Scientist: This surface of the isochorismatase from Thiopseudomonas alkaliphila mixes acidic and polar side chains with exposed backbone and small hydrophobic patches. How does a nanobody compete with water for it?

The target sequence: MLMTAEQSLLLLIDMQDKLVAAVDQPQQLVANCQWLLKLSQLLKVPIAATEQYAKGIGPTVAALQPYLEQVTVVDKTVFSCLASADFSQHYPLAQYQQFVLCGIEAHACILQTALQLLAQNKQVFVVVDSISARQPQDTHYALQRMQQQGAVLVTKEMVGFEWLRDAKHPAFKTFSQEFLR

The starting nanobody: QVQLQESGGGLVQPGGSLRLSCAASGLTISSHAMGWFRQAPGKEREFVAMIGRTGRSTDYADSVKGRFTISRDNGKNTVYLQMDSLKPEDTAVYYCAAYSLAGRPVTDPEYYDSWGQGTQVTVSS

Computed backbone of the complex, before any changes:
């Protein structure tokens, strides 16, 4: 029900510069994904990342790259991350029970990944202020479909508070000062 | 098929320099943090240096800090280790490796899943 830092994998999907430029509210999307990456580093939650056909589309946005220096970034041509053998090799599903999703596009790679994770009996949390698509209507119906299939819709601050659990957590002062502005 | 191939090892006098190269094939190194490890006879494999995917982040074992410099050229799919002010204690087989992500210490060889075959570095007078 609640997210726990010990069981979570943050999955950053396809935040490539050329794709991000075309989605709804791209600057806010990048800021919110950066917020999540910083939070995951603070709380030592593992980060996974993917790129769609990077040879043709190009790399993940520059603003996020500093947080991905030690993250294996899986290149794929399939839309679901779970359909990629490379993804499964680097991020074995057995090691993680909770998948926290952010990135693009809501109705494509996010949706297919979420539904396949749910089919594998994983808990899926979709960070609604940290996903987007070219058309807001696609985001709207993708979220509705994911929720109907058992995905939990959350905001980035819900992720932070649930992973911390307690204001006495050693990282709470940093969280309050640097993330809650 | 992933293959990491080290080169540039050899015999050198104390105080000398060597530059190791690690060329990758079947693996796009720009997707991975990369590391150098070394193993002296009768000892466990030990961490030497790590470089992040884009080169913005590096880490070094205390015993080599200030003398060794790790770098990468993602366009050539190659990682380098510049070794200056070499000491007899630096004598070892040097291995290049690709870091396997799970949020684990970059200094632990267990968390690297692709390894080169090694290149010998010998520092003796």
């Amino acid at each position: 029900m609640l997210m726990t830092a010990e069981q979570s994998l943050l999955l950053l999907i396809d935040m490539q510069d050329k794709l991000v430029a075309a989605v709804d509210q791209p600057q806010q999307l990048v800021a919110n994904c950066q917020w999540l990456l910083k939070l995951s580093q603070l709380l030592k939650v593992p980060i996974a990342a993917t790129e769609q056909y990077a040879k043709g589309i190009g790399p993940t946005v520059a603003a996020l790259q500093p947080y991905l220096e030690q993250v294996t970034v899986v290149d794929k041509t399939v839309f679901s991350c779970l359909a990629s053998a490379d993804f499964s090799q680097h991020y074995p599903l057995a090691q993680y029970q909770q998948f926290v999703l952010c990135g693009i596009e809501a109705h494509a790679c996010i949706l297919q990944t979420a539904l396949q994770l749910l089919a594998q009996n994983k808990q899926v949390f979709v960070v609604v202020d940290s996903i987007s698509a070219r058309q807001p209507q696609d985001t709207h119906y993708a979220l509705q479909r994911m929720q109907q299939q058992g995905a939990v819709l959350v905001t980035k601050e819900m992720v932070g508070f649930e992973w911390l659990r307690d204001a006495k957590h050693p990282a709470f002062k940093t969280f309050s000062q640097e993330f809650l502005r | 098929q992933v293959q990491l191939q080290e080169s540039g090892g050899g015999l050198v006098q104390p105080g000398g320099s060597l530059r190791l190269s690690c060329a990758a094939s079947g693996l796009t190194i720009s997707s991975h943090a990369m590391g150098w490890f070394r193993q002296a006879p009768g000892k466990e494999r030990e961490f030497v240096a790590m470089i992040g995917r884009t080169g913005r982040s590096t880490d070094y074992a205390d015993s080599v800090k200030g003398r060794f410099t790790i770098s990468r050229d993602n366009g050539k799919n190659t990682v380098y280790l510049q070794m200056d002010s070499l000491k007899p204690e630096d004598t070892a087989v040097y291995y290049c490796a690709a870091y396997s992500l799970a949020g684990r210490p970059v200094t632990d060889p267990e968390y690297y899943d692709s390894w080169g075959q090694g290149t010998q570095v010998t520092v003796s007078s």

Colleague: It has to replace the hydrogen bonds it displaces. All structures and outcomes here are computed, not measured. Numbering is sequential along each chain, rather than by an antibody scheme. Initially, CDR1 bonds to the target's Val73, CDR2 gathers around its Glu69, and CDR3 reaches its Tyr91.

Scientist: What about a mutant with S31M, G52K, R53F and A102I?

Colleague: The binder's Ser31 bonds to the target's Val73 backbone, and Arg53 to its Gln65, Leu68 and Glu69. Gly52 grazes target Glu69, and Ala102 target Pro46 and Tyr96. The predicted loss is large, with no reliable pose. Phenylalanine cannot replace arginine's side-chain hydrogen bonds, though any of the four could contribute.

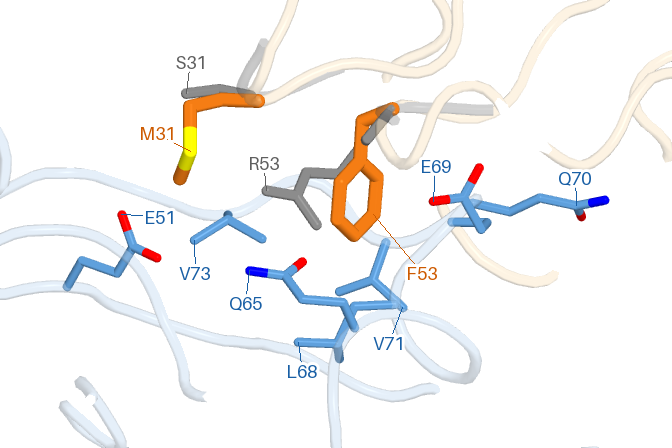
R53F and S31M overlaid on the earlier pose, with old side chains gray, new ones orange and target residues, including Gln65, Glu69 and Val73, blue. These views use one predicted model apiece and draw its polar contacts as dashes; some don't hold up in repeat predictions, and the text doesn't count them.

Scientist: And G55Q with S57R, in CDR2?

Colleague: Gly55 brushes the target's Glu69, and Ser57 rests against it. The pair is predicted to be severely damaging, leaving no dependable placement. Arginine might complement the acid, but perhaps it lacks room.

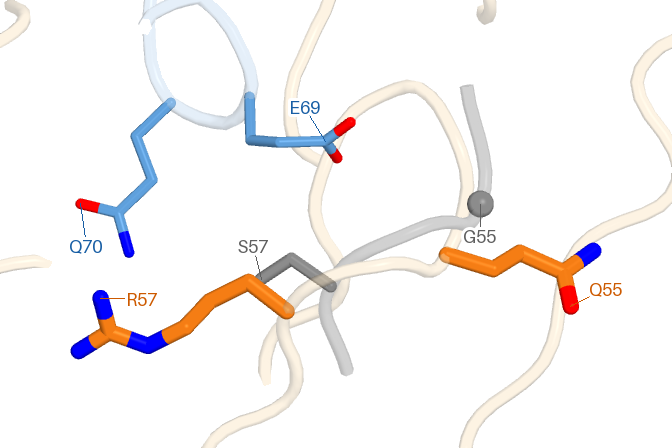
S57R and G55Q beside target Glu69 and Gln70.

Scientist: How does S57T with L101Y fare?

Colleague: Ser57 lies against target Glu69, and Leu101, in CDR3, against target Tyr91. This mutant is predicted to bind better and becomes the working design. Thr57 keeps the packing and adds a backbone hydrogen bond to Glu69. Tyr101 makes only light contacts, while binder Ala102 settles onto target Pro46. Threonine may steady its loop, but neither mutation is isolated.

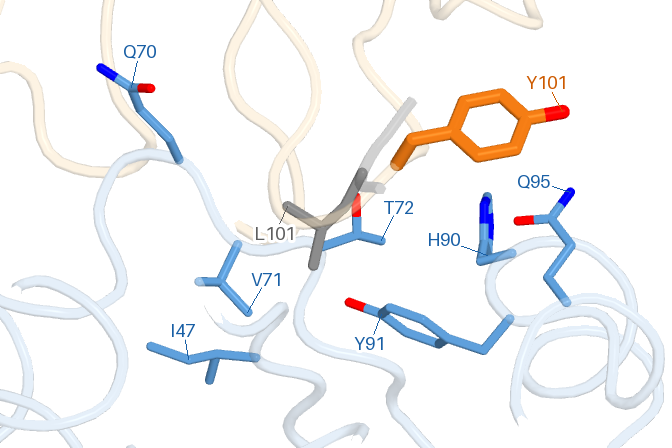
L101Y among target Gln70, Thr72, His90, Tyr91 and Gln95.

Scientist: Suppose we add H32G and G52P?

Colleague: His32, in CDR1, skims the target's Thr72 and His90, and Gly52 its Glu69. The predicted effect is strongly negative, and no credible complex forms. Glycine loosens a backbone and proline restricts it, so either might distort a loop.

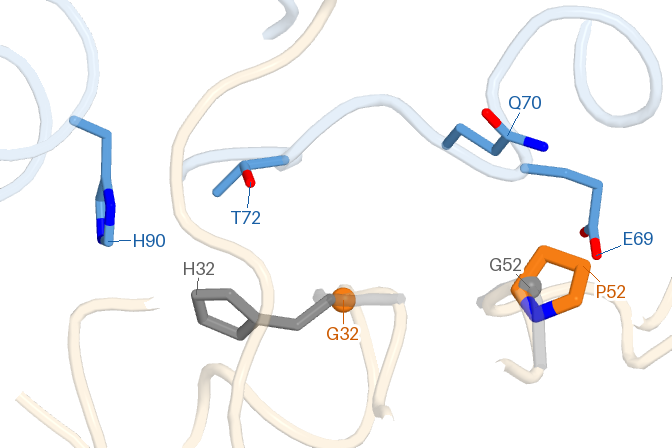
H32G and G52P overlaid on the earlier pose, near target Glu69, Thr72 and His90.

Scientist: What happens with G55Q and V106I?

Colleague: Gly55 has its slight contact with target Glu69, and Val106, in CDR3, leans on target Gln70. The modelled interaction gets weaker. Gln55 gains nothing, Ile106 only grazes Gln70, and binder Thr57 loses its packing, although Tyr101 reaches target Pro92. A pose survives with Gln55, suggesting that Arg57 was the greater difficulty earlier.

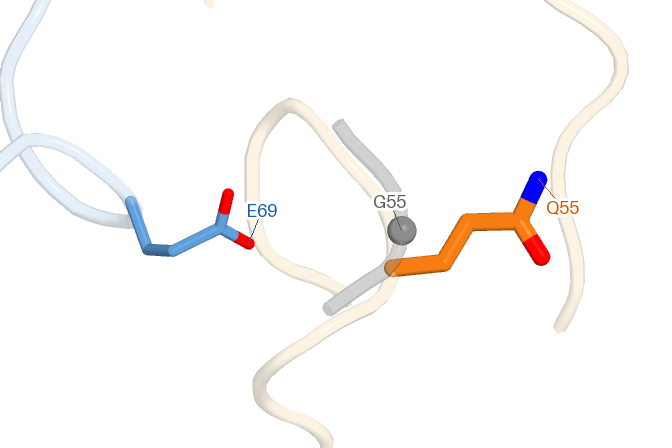
G55Q next to target Glu69.

Scientist: Take S31T, T54I, G55W and T57P together.

Colleague: Ser31 bonds to target Val73. Thr54 and Thr57 both bond to target Glu69, with Gly55 alongside. This brings a large predicted loss and no trustworthy pose. Isoleucine lacks a hydroxyl and proline a backbone NH, so the network around Glu69 plausibly suffers.

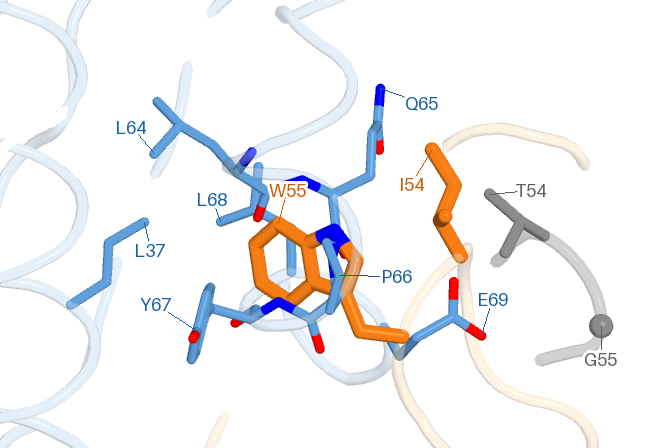
G55W and T54I overlaid on the earlier pose, along target Leu64 to Glu69.

Scientist: And M50Y with S100N?

Colleague: Met50, in CDR2, sits against target Gln70, while Ser100, in CDR3, lightly meets target Thr72 and His90. The mutant is predicted to bind worse. Tyr50 keeps its contact and Asn100 bonds to His90, but binder Thr57 loses its packing on Glu69, and Ala102 on Pro46 and Tyr91. The larger side chains may displace their neighbours.

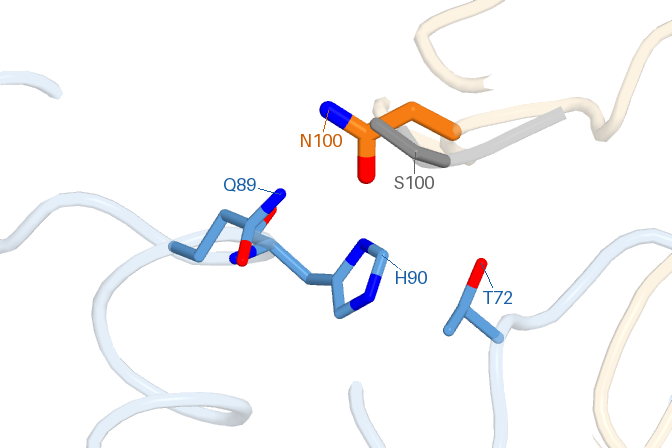
S100N with target Thr72, Gln89 and His90.

Scientist: Are S31K, R53K, Y99F and V106I tolerated?

Colleague: Ser31 bonds to target Val73, and Arg53 to target Gln65 and Glu69. In CDR3, Tyr99 makes a backbone hydrogen bond to target Thr72, and Val106 contacts target Gln70. The set is predicted to be highly damaging, with no settled pose. Lysine keeps the charge but lacks arginine's flat, multi-donor tip, which may matter.

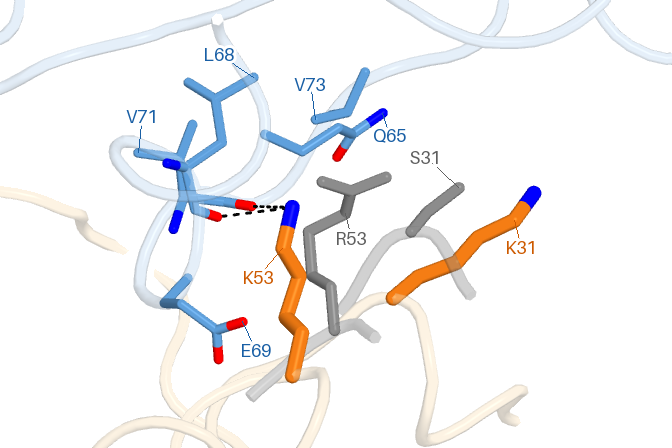
R53K and S31K near target Gln65, Leu68, Glu69 and Val73.

Scientist: What of G52Q, R53Y, T54I and G55A, all in CDR2?

Colleague: Both glycines brush target Glu69, Arg53 and Thr54 bond to it, and Arg53 also holds target Gln65. The modelled interaction gets far weaker, and the placement is unreliable. Removing donors while filling both glycine positions could upset chemistry and shape together.

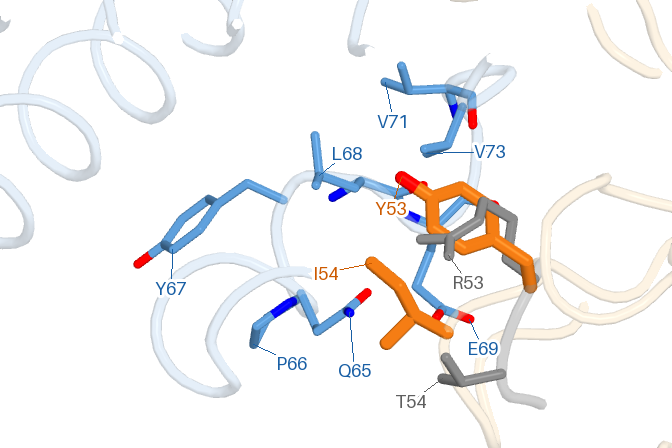
R53Y and T54I overlaid on the earlier pose, by target Gln65, Glu69 and Val73.

Scientist: How about G55N, R56D, V106Q and D113E?

Colleague: In CDR2, Gly55 is near target Glu69, while Arg56 bonds to it through the backbone and also contacts target Pro66. In CDR3, Val106 meets target Gln70, and Asp113 skims target Gln89 and His90. The predicted effect is sharply negative, without a convincing pose. Repulsion between Asp56 and Glu69 is one likely contributor.

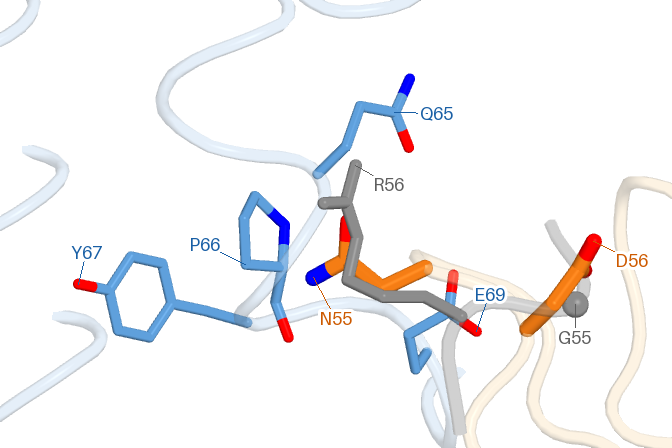
R56D and G55N overlaid on the earlier pose, beside target Pro66 and Glu69.

Scientist: And T57V with Y101R?

Colleague: Thr57 packs against and bonds to target Glu69, while Tyr101 grazes target Gln70, Thr72, His90 and Gln95. They give a predicted loss. Val57 retains the packing without the backbone bond, and Arg101 brushes only Gln95. Valine resembles threonine in shape, so the hydroxyl may help position the loop, though losing the ring could matter too.

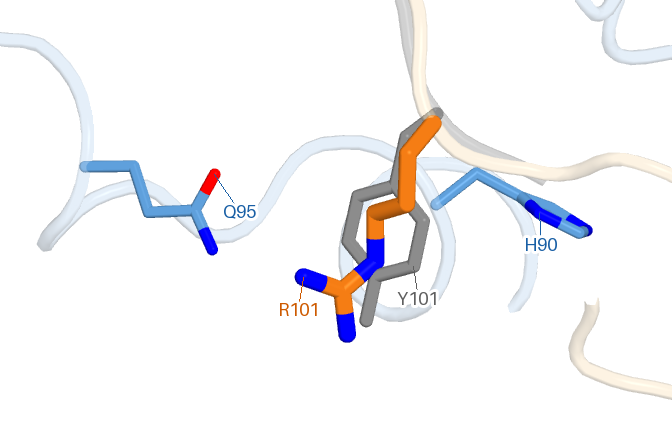
Y101R near target His90 and Gln95.

Scientist: What do T54R and A102S do?

Colleague: Thr54 bonds to target Glu69 through backbone and side chain. Ala102 nestles against target Pro46, Ile47 and Tyr91. They give a predicted gain, and both enter the working design. Arg54 keeps the backbone bond and lies against target Gln65, so threonine's hydroxyl is evidently dispensable. Ser102 bonds to the Ile47 backbone, probably supplying a donor with little bulk. Binder Ser100 and Tyr101 also gain backbone bonds, while Arg53 loses one.

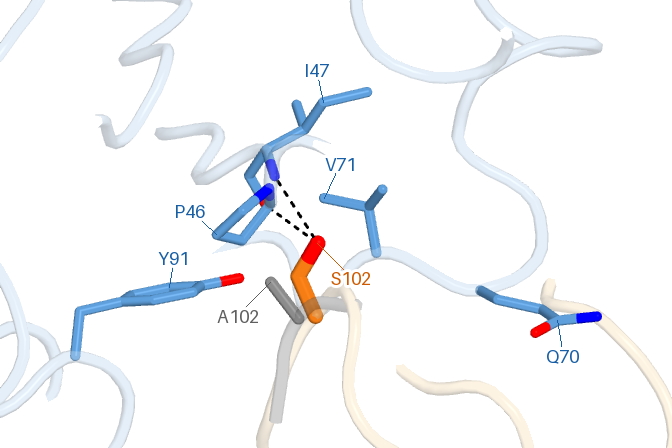
A102S among target Pro46, Ile47, Val71 and Tyr91.

Scientist: Consider T28D, S31R, R104Q and D113A.

Colleague: In CDR1, Thr28 has no lasting contact, and Ser31 holds target Val73. In CDR3, Arg104 bonds to target Gln95, and Asp113 to target Gln89. The combination is predicted to be advantageous and is carried forward. Arg31 keeps the Val73 bonds, forms a salt bridge with target Glu51 and lies against target Asp75. The other three make no persistent contact, and binder Tyr101 loses its bonds to target Thr72. Charge pairing is the likeliest explanation, though it is not isolated.

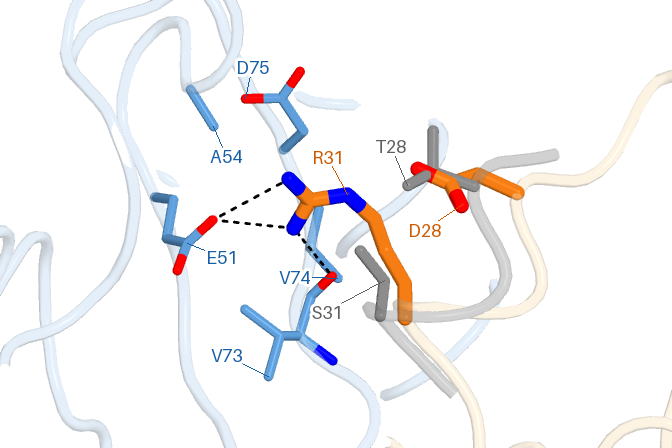
S31R and T28D with target Glu51, Val73 and Asp75.

Scientist: What follows from R31M, R53Y, Y99H and S102D?

Colleague: Arg31 pairs with target Glu51, and Arg53 bonds to target Gln65, Leu68 and Glu69. Tyr99 engages target Gln70 and Thr72, and Ser102 target Ile47. The mutant is predicted to bind far worse, with no secure pose. Two positive charges leave an acidic surface, and aspartate probably cannot replace serine as a donor.

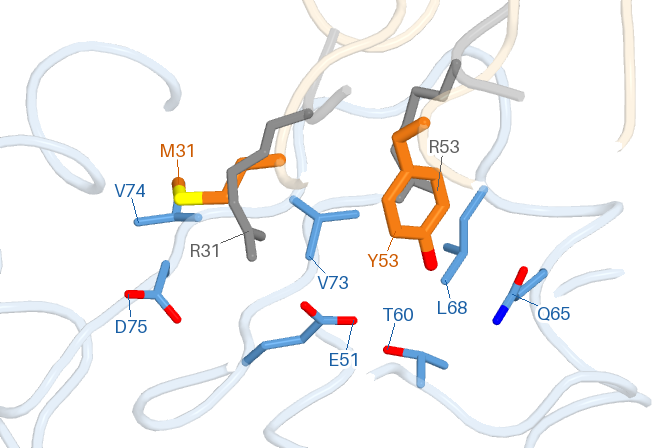
R53Y and R31M near target Glu51, Gln65, Val73 and Asp75.

Scientist: And G52H, R54N, S100M and Y101K?

Colleague: Gly52 skims target Glu69, and Arg54 contacts target Gln65 and Glu69. Ser100 bonds to target His90, and Tyr101 now to target Gln95. A large predicted loss follows, and the pose is uncertain. Crowding at position 52 or lost CDR3 hydrogen bonds could each be responsible.

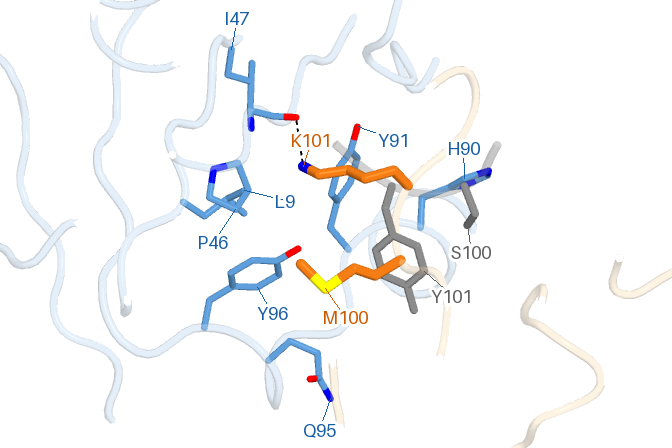
Y101K and S100M near target His90, Tyr91 and Gln95.

Scientist: Which design comes out best overall?

Colleague: The one carrying T28D, S31R, T54R, S57T, L101Y, A102S, R104Q and D113A. It is predicted to bind far better than the start, with a confidently modelled interface.

Its sequence: QVQLQESGGGLVQPGGSLRLSCAASGLDISRHAMGWFRQAPGKEREFVAMIGRRGRTTDYADSVKGRFTISRDNGKNTVYLQMDSLKPEDTAVYYCAAYSYSGQPVTDPEYYASWGQGTQVTVSS

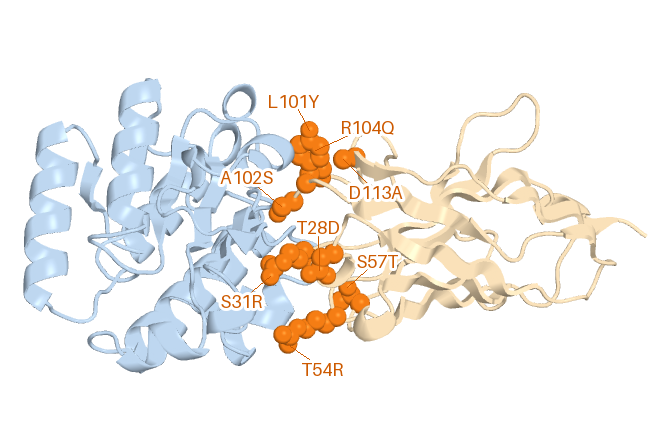
The final complex, with the target pale blue, the binder pale orange and side chains that differ from the start as orange spheres.

Scientist: So what does this target want?

Colleague: The predictions favor a binder that satisfies exposed backbone and complements the acids. In CDR1, Arg31 pairs with target Glu51 while holding Val73. In CDR2, Arg53 bonds to target Gln65 and Leu68, and joins Arg54, Arg56 and Thr57 around Glu69. Binder Met50, Tyr99 and Val106 cover target Gln70. CDR3 suits hydroxyl-bearing side chains, with Ser100 at target His90, Tyr101 at Gln95 and Ser102 at Ile47.

The predictions disfavor replacing binder Arg53, Gly52 or Gly55, putting an acid beside target Glu69, and enlarging binder positions 50, 100 and 106. These warnings all rest on combined mutations, so each is provisional.